# Designing a minibinder against DksA, swap by swap

The target was the RNA polymerase-binding transcription factor DksA from Micrococcales.

Target sequence: MTSTAPDTATLTSRQRSHFRKRLDDDRTETAELIIRLDADVASFHGSRAGSSVDDEHDPEGPTLAFEQSQASAILEQTRVHLSQIDKALERLEAGTFGSCVTCLRPIPVARLEARPYSTQCVACASVAR

Starting binder: GKRRREARARRLNYYIKHLIKRRLYDLFENPGNEDDIKKAFKKAIKKLKKKGAPGFDKKFIIKEAKKLLKKLAKILKAQ

Modelled complex:
């Protein structure tokens, strides 16, 4: 693979297509996970708030409350992840994907392969922390 | 009952595995070479072992982390 340009257009068309597919696949998986989490959280709520006699005398009550809290926390973090994916897809459409939002230099391909939603190179990300 | 609790625990463990997978990706800030990846992997596993949630499957998490390590190592060698 040959580089097409230094420092200004950081990714080839082929690389952009690769990362778009990665983000689309990740988005589909993340959206499906949110659907499952929403259903589980709603199911926990329905069990606790429902008119079922079994729910009123459920020895699993403290465990169910703990599991609902865990599911809700994971759901929130998964929604944040989906937002990151959507923003990365927007950067692909705008032509800014793969450039550090701070210094405008290319984000290393290995970093993008691990985290396609990255917005900063390693140096800039380290300062912001 | 027990069957419902076990099914919930399995689903929760599945969600936790996805969260941990994303967390492992976030810990790789600059995979410079294979040795750096191994160090990051050891740090991530150490953090994951601190989780004591019911149904936590250490073997599965270690297996997923190893799969990620192999993928990242291939990417670095292809550069």
């Amino acid at each position: 693979m040959t580089s097409t340009a230094p420092d200004t257009a950081t990714l080839t068309s082929r690389q952009r297509s690769h990362f778009r597919k990665r983000l689309d696949d990740d988005r589909t998986e993340t959206a499906e996970l949110i659907i499952r989490l929403d259903a589980d959280v709603a199911s926990f709520h329905g069990s606790r708030a429902g008119s079922s006699v079994d729910d009123e005398h459920d020895p699993e009550g403290p465990t169910l409350a703990f599991e609902q809290s865990q599911a809700s926390a994971i759901l929130e973090q998964t929604r944040v992840h989906l937002s990151q994916i959507d923003k990365a897809l927007e950067r692909l459409e705008a032509g800014t994907f793969g450039s550090c939002v701070t210094c405008l230099r290319p984000i290393p391909v290995a970093r993008l392969e691990a985290r396609p939603y990255s917005t900063q190179c390693v140096a800039c990300a380290s300062v912001a922390r | 009952g027990k069957r419902r609790r076990e099914a919930r625990a399995r689903r929760l463990n599945y969600y936790i595995k996805h969260l941990i997978k994303r967390r492992l990706y976030d810990l790789f800030e600059n995979p410079g070479n294979e040795d750096d990846i191994k160090k990051a992997f050891k740090k991530a596993i150490k953090k994951l072992k601190k989780k004591g949630a019911p149904g936590f499957d250490k073997k599965f998490i270690i297996k997923e982390a190893k799969k990620l390590l192999k993928k990242l190592a291939k990417i670095l060698k292809a550069q």

Every structure and binding effect here was predicted by computation, and none was measured in the lab.

## 1. L12T and P54T

Binder L12, in helix 1, rested against target E67 and A71, while loop residue P54 had no stable contact. The variant ranked below the starting design and could not be placed reliably on DksA. Threonine is shorter than leucine and less suited to helices, which may have mattered, though the loop swap could have contributed.

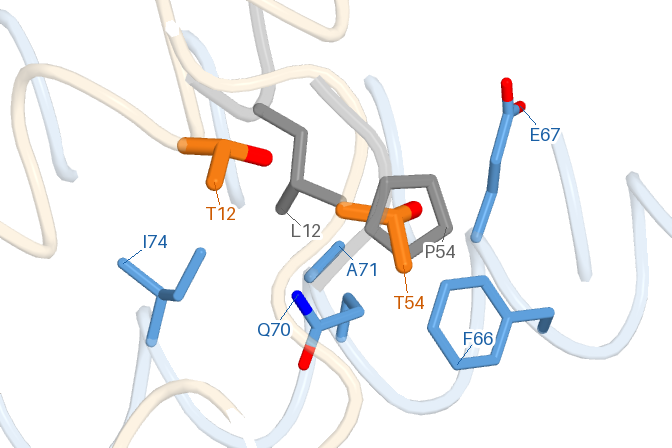
L12T and P54T with target F66, E67, Q70, A71 and I74 (old side chains gray, new ones orange, target residues blue). Dashes in these pictures mark polar contacts in a single prediction; a bond that most other predictions lack is treated as absent in the text.

## 2. Y15L and Y25D

Binder Y15 lay among target L33, R36, L37, D40 and I74, hydrogen bonding to D40 and the R36 backbone. Binder Y25 touched target A114. The pair was predicted to weaken binding, and no clear binding mode emerged. Leucine cannot make tyrosine's side-chain hydrogen bonds, and aspartate probably suited the nonpolar A114 poorly.

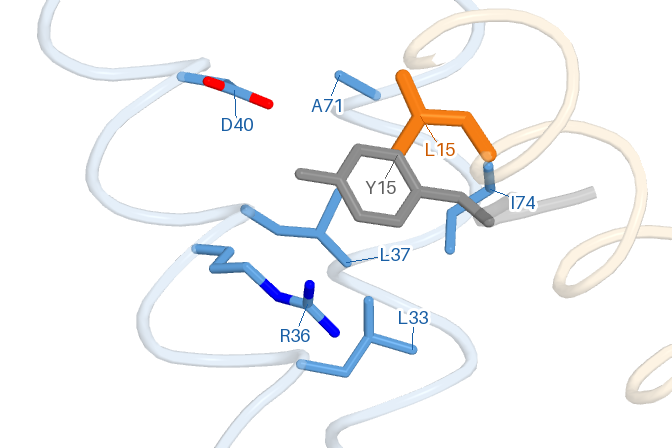
Y15L with target L33, R36, L37, D40 and I74.

## 3. Y14M and L76P

Binder Y14 leaned on target L33, and L76, in helix 3, grazed target A110. This variant scored below the start, with its placement uncertain. Proline may have disrupted helix 3, or methionine may have covered L33 less well than a ring.

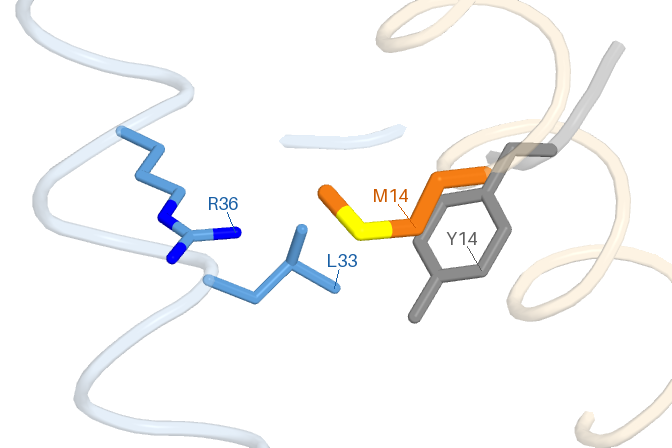
Y14M with target L33 and R36.

## 4. R8H and Y15F

Binder R8 lay along target F44 and L64 and formed salt bridges with E60 and E67, while binder Y15 hydrogen bonded to target R36 and D40. The swaps were predicted to be deleterious. The complex was too uncertain to interpret, but histidine lacks arginine's reach and dependable charge, and phenylalanine lacks the hydroxyl. Either loss could have been responsible.

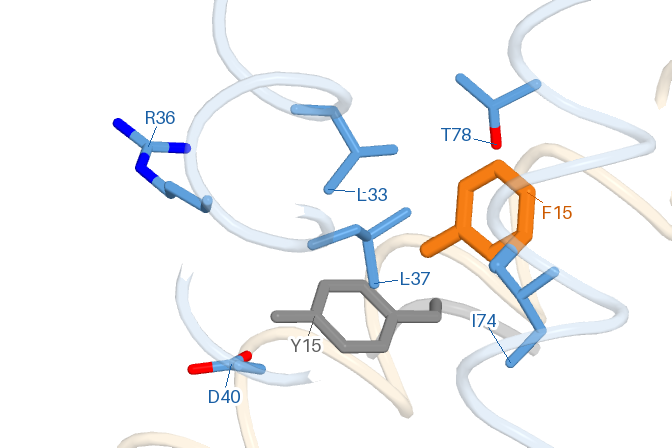
Y15F with target L33, R36, L37, D40 and I74.

## 5. R4W and D26L

Binder R4 had no consistent partner, whereas D26 formed a salt bridge with target R115 and a hydrogen bond with Y117. The variant ranked lower and gave no trustworthy pose. Leucine can make neither polar interaction, a plausible cause that could not be separated from the added tryptophan.

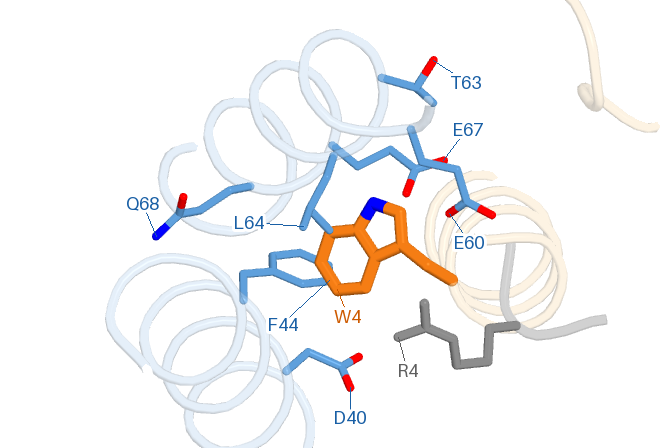
R4W laid onto the earlier design's pose, with target F44, E60, L64 and E67.

## 6. R8Q and D26F

Binder R8 paired with target E60 and E67, and binder D26 with target R115. Replacing both was predicted to weaken binding. The new contacts could not be resolved, but neutral side chains would give up charge pairing at both ends of helix 1.

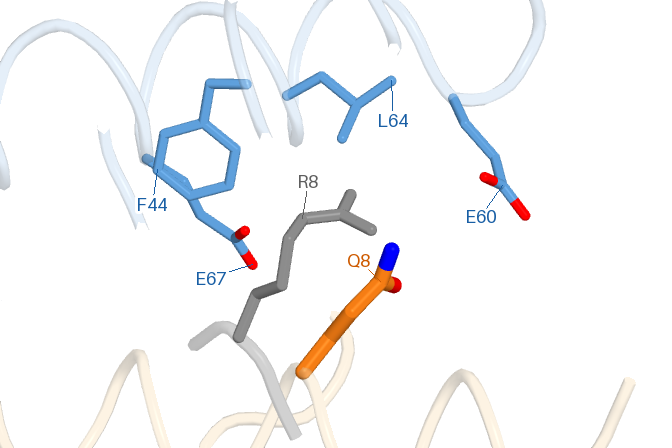
R8Q with target F44, E60, L64 and E67.

## 7. Y25V and I75L

Binder Y25 touched target A114, and I75, in helix 3, sat against target A110 and E113. This variant ranked above the start and became the current lead. V25 now met target R115, L75 took over contact with A114, and binder R5 gained a salt bridge to target E60. A smaller residue at 25 may have let leucine settle onto A114, although neither swap was tested alone.

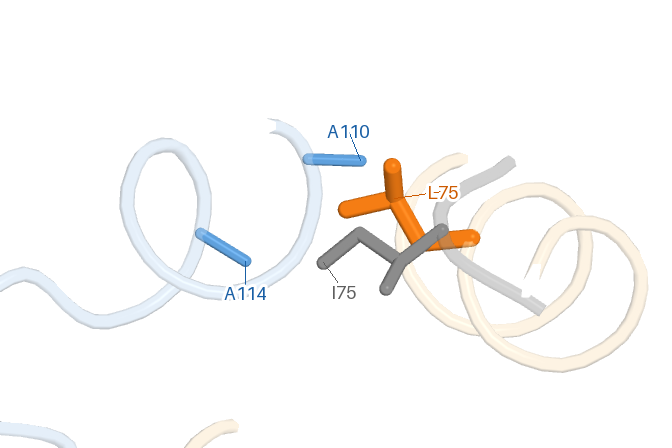
I75L with target A110 and A114, the old binder laid onto the new pose.

## 8. E29S and P31V

In the current lead, binder E29 formed salt bridges with target R111 and R115, while P31 had no lasting contact. The pair was predicted to be neutral and was not kept. S29 retained a backbone hydrogen bond to R111 and contact with R115, and V31 brushed target V122. The salt bridges may have been dispensable, or their loss offset by shifts elsewhere.

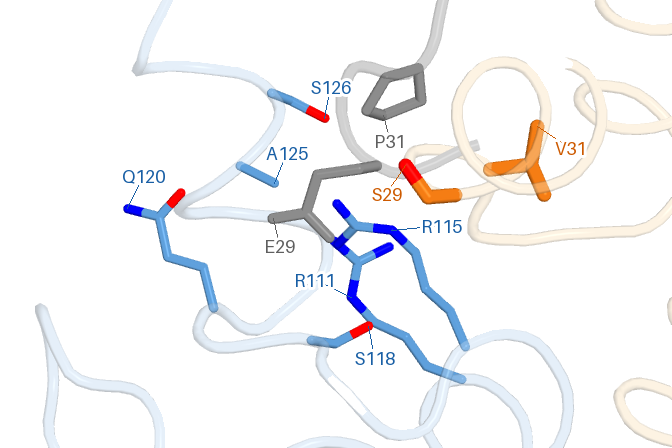
E29S and P31V with target R111, R115, S118 and A125.

## 9. R4M and D26S

Binder R4 still lacked a regular partner, and D26 bonded to target R115 and Y117. The variant scored below the current lead. M4 found no stable contact, while S26 only skimmed R115, losing both the salt bridge and the hydrogen bond. Together with variants 5 and 6, this suggested a need for the carboxylate, though each carried a second swap.

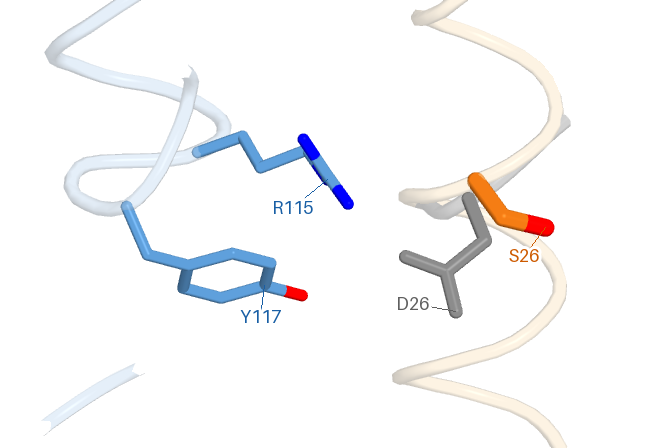
D26S with target R115 and Y117.

## 10. R4K and Y15M

Binder R4 made no steady contact, while Y15 sat among target L33, L37 and I74 and hydrogen bonded to D40. The swaps were predicted to weaken binding greatly, leaving no reliable model of the complex. Since lysine preserved the charge at 4, the likelier cause was methionine, which offers neither ring nor hydroxyl.

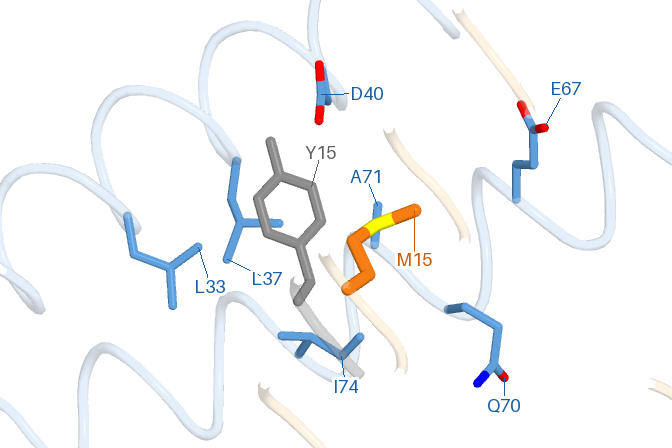
Y15M with target L33, L37, D40 and I74.

## 11. G1H and R22H

Binder G1 had no persistent contact in the current lead. Binder R22 lay against target T78 and H81, hydrogen bonding to T78. The variant ranked far lower, and its position on DksA was unclear. Histidine may have been too short to reach T78, but an effect at the N terminus could not be excluded.

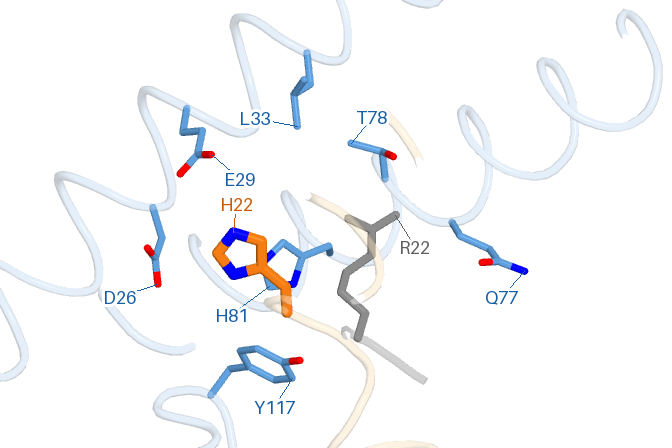
R22H with target Q77, T78, H81 and Y117.

## 12. V25M and K71R

Binder V25 rested on target R115, and K71, in helix 3, had no stable partner. This pair was predicted to be deleterious. M25 made only glancing contacts with target A114 through Y117, and R71 gained nothing consistent. Flexible methionine perhaps seated less snugly than compact valine.

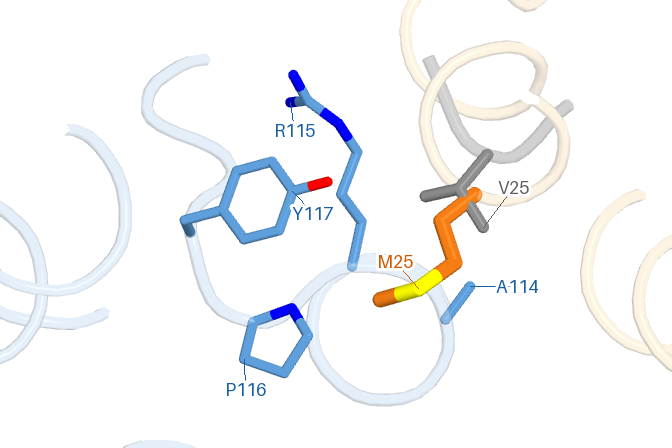
V25M with target A114, R115, P116 and Y117.

## 13. L12H and K71S

Binder L12 touched target E67, while K71 made no regular contact. The variant scored far below the current lead and could not be positioned with confidence. As in variant 1, a more polar residue had replaced L12, hinting that this spot preferred an aliphatic side chain. Serine might also have destabilized helix 3.

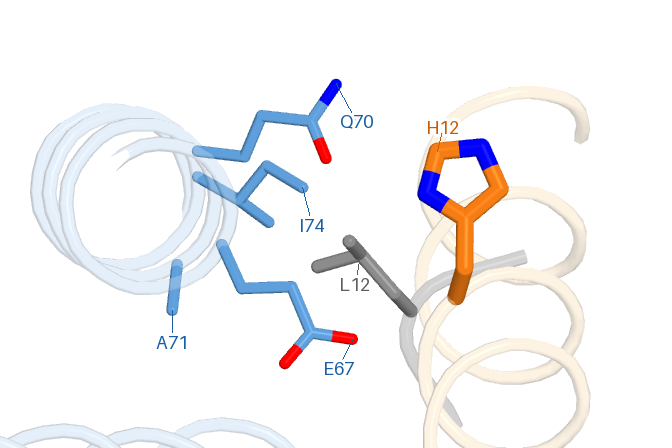
L12H with target E67, Q70, A71 and I74.

## 14. V25S and L75I

Binder V25 contacted target R115, and L75 contacted target A114. The variant ranked lower. S25 still met R115, but I75 shifted to target A110, one of its partners in the starting design. Losing the A114 contact or valine's nonpolar surface could each have explained the drop.

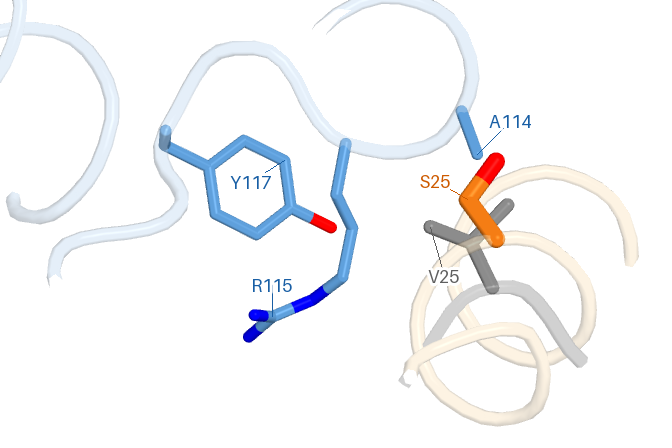
V25S with target A114, R115 and Y117.

## 15. A44L and G52Y

Neither A44 nor G52, both in binder helix 2, had a steady contact with DksA. The swaps were predicted to strengthen binding greatly, and the variant became the current lead. Y52 lay against target Q70 and I74, and its neighbors K51 and A53 gained backbone hydrogen bonds to Q70. Binder Y14 also gained a hydrogen bond to target R36, although binder Y15 lost contact with target L33, and binder K51 with target F66.

The new ring probably widened the interface where glycine had offered no side chain. L44 stayed off the target but may have helped the binder's own packing, so the credit belonged to the pair.

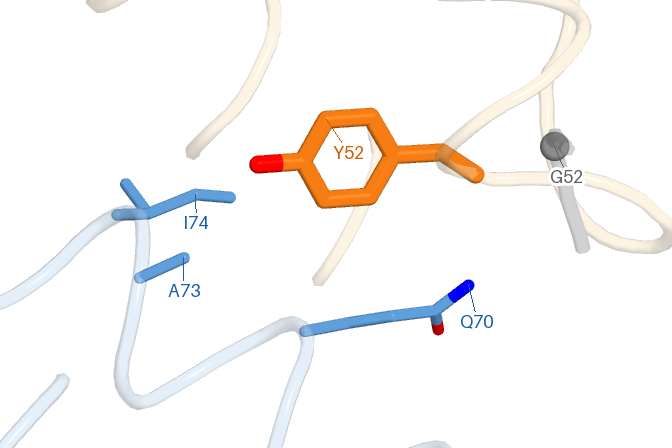
G52Y with target Q70, A73 and I74, the old binder laid onto the new pose.

## 16. N30V and P31V

At the end of binder helix 1, N30 lightly touched target A125, and P31 in the following loop grazed target R111. The variant scored above the current lead and replaced it. V30 rested against target R129 and made a backbone hydrogen bond to it, while V31 had no stable contact. Binder K71 gained a salt bridge to target E113, and binder E29 lost its backbone bond to R111. The valines may have reshaped this turn to meet DksA's C terminus.

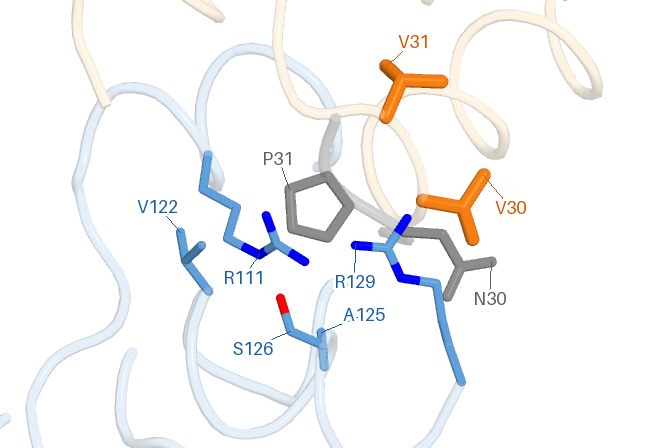
N30V and P31V with target R111, V122, A125 and R129.

## 17. A53H and A78M

Binder A53 made a backbone hydrogen bond to target Q70, and A78 just reached target A110. The pair was predicted to be strongly deleterious. H53 lay against target F66 without the Q70 bond, and binder Y52 lost target I74, while M78 remained marginal at A110. The bulkier histidine probably pulled the loop out of its earlier fit.

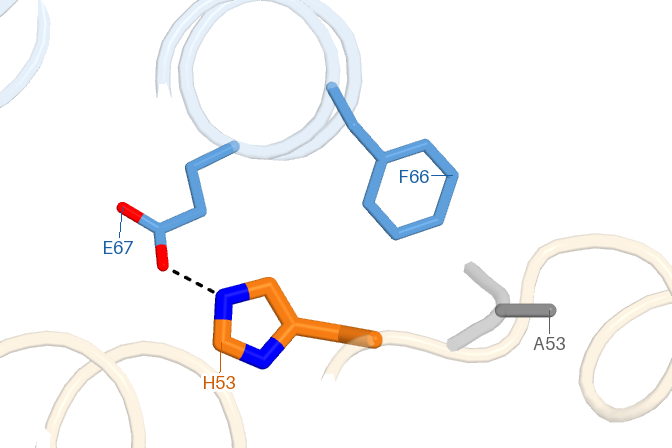
A53H with target F66 and E67.

## 18. Y14F and L19Q

Binder Y14 touched target L33 and R36 and hydrogen bonded to R36, while L19 leaned on target Q77. The variant ranked far below the current lead. F14 kept the packing but lost the hydrogen bond, and Q19 kept its contact and added a hydrogen bond to Q77. Binder K71 and L72 lost their interactions with target E113 and A114. The missing hydroxyl or the cost of burying a polar amide may have outweighed the new bond.

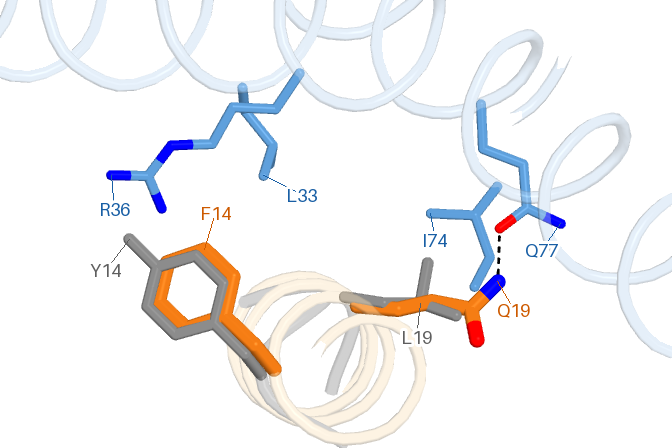
Y14F and L19Q with target L33, R36, I74 and Q77.

## The resulting design and what DksA wants

Variant 16 was the best overall and ranked far above the start, carrying Y25V, N30V, P31V, A44L, G52Y and I75L.

Final binder: GKRRREARARRLNYYIKHLIKRRLVDLFEVVGNEDDIKKAFKKLIKKLKKKYAPGFDKKFIIKEAKKLLKKLAKLLKAQ

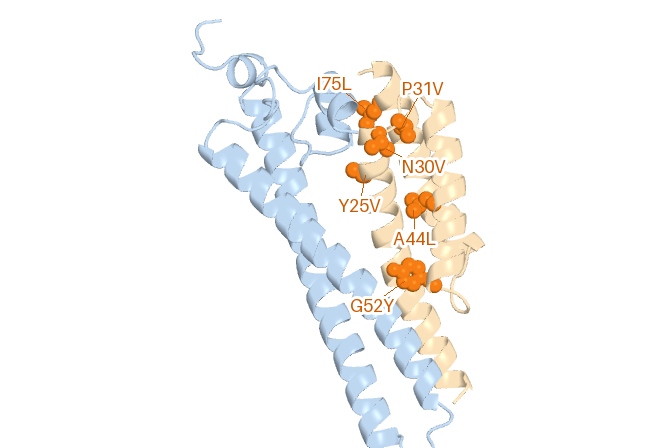
The final complex, with DksA pale blue, the binder pale orange and side chains that differ from the start as orange spheres.

Because swaps came in pairs, preferences at single positions remain inferences. The predictions favor an interface carried by binder helix 1. Its center wants tyrosines at 14 and 15, with rings against target L33 and hydroxyls for R36 and D40, flanked by leucines at 12 and 19. Around these, it wants arginine at 8 for target E67, arginine at 22 for target Q77, T78 and H81, and aspartate at 26 for target R115 and Y117.

They also favor extending that interface with tyrosine at 52 against target Q70 and I74, accompanied by leucine at 44 and a small residue at 53. Near the target's C-terminal region, valines at binder 25, 30 and 31 and leucine at 75 are preferred.

The changes to avoid are removing the tyrosine hydroxyls, neutralizing binder R8 or D26, shortening binder R22, making 12 or 19 polar, crowding 53, and putting proline in helix 3.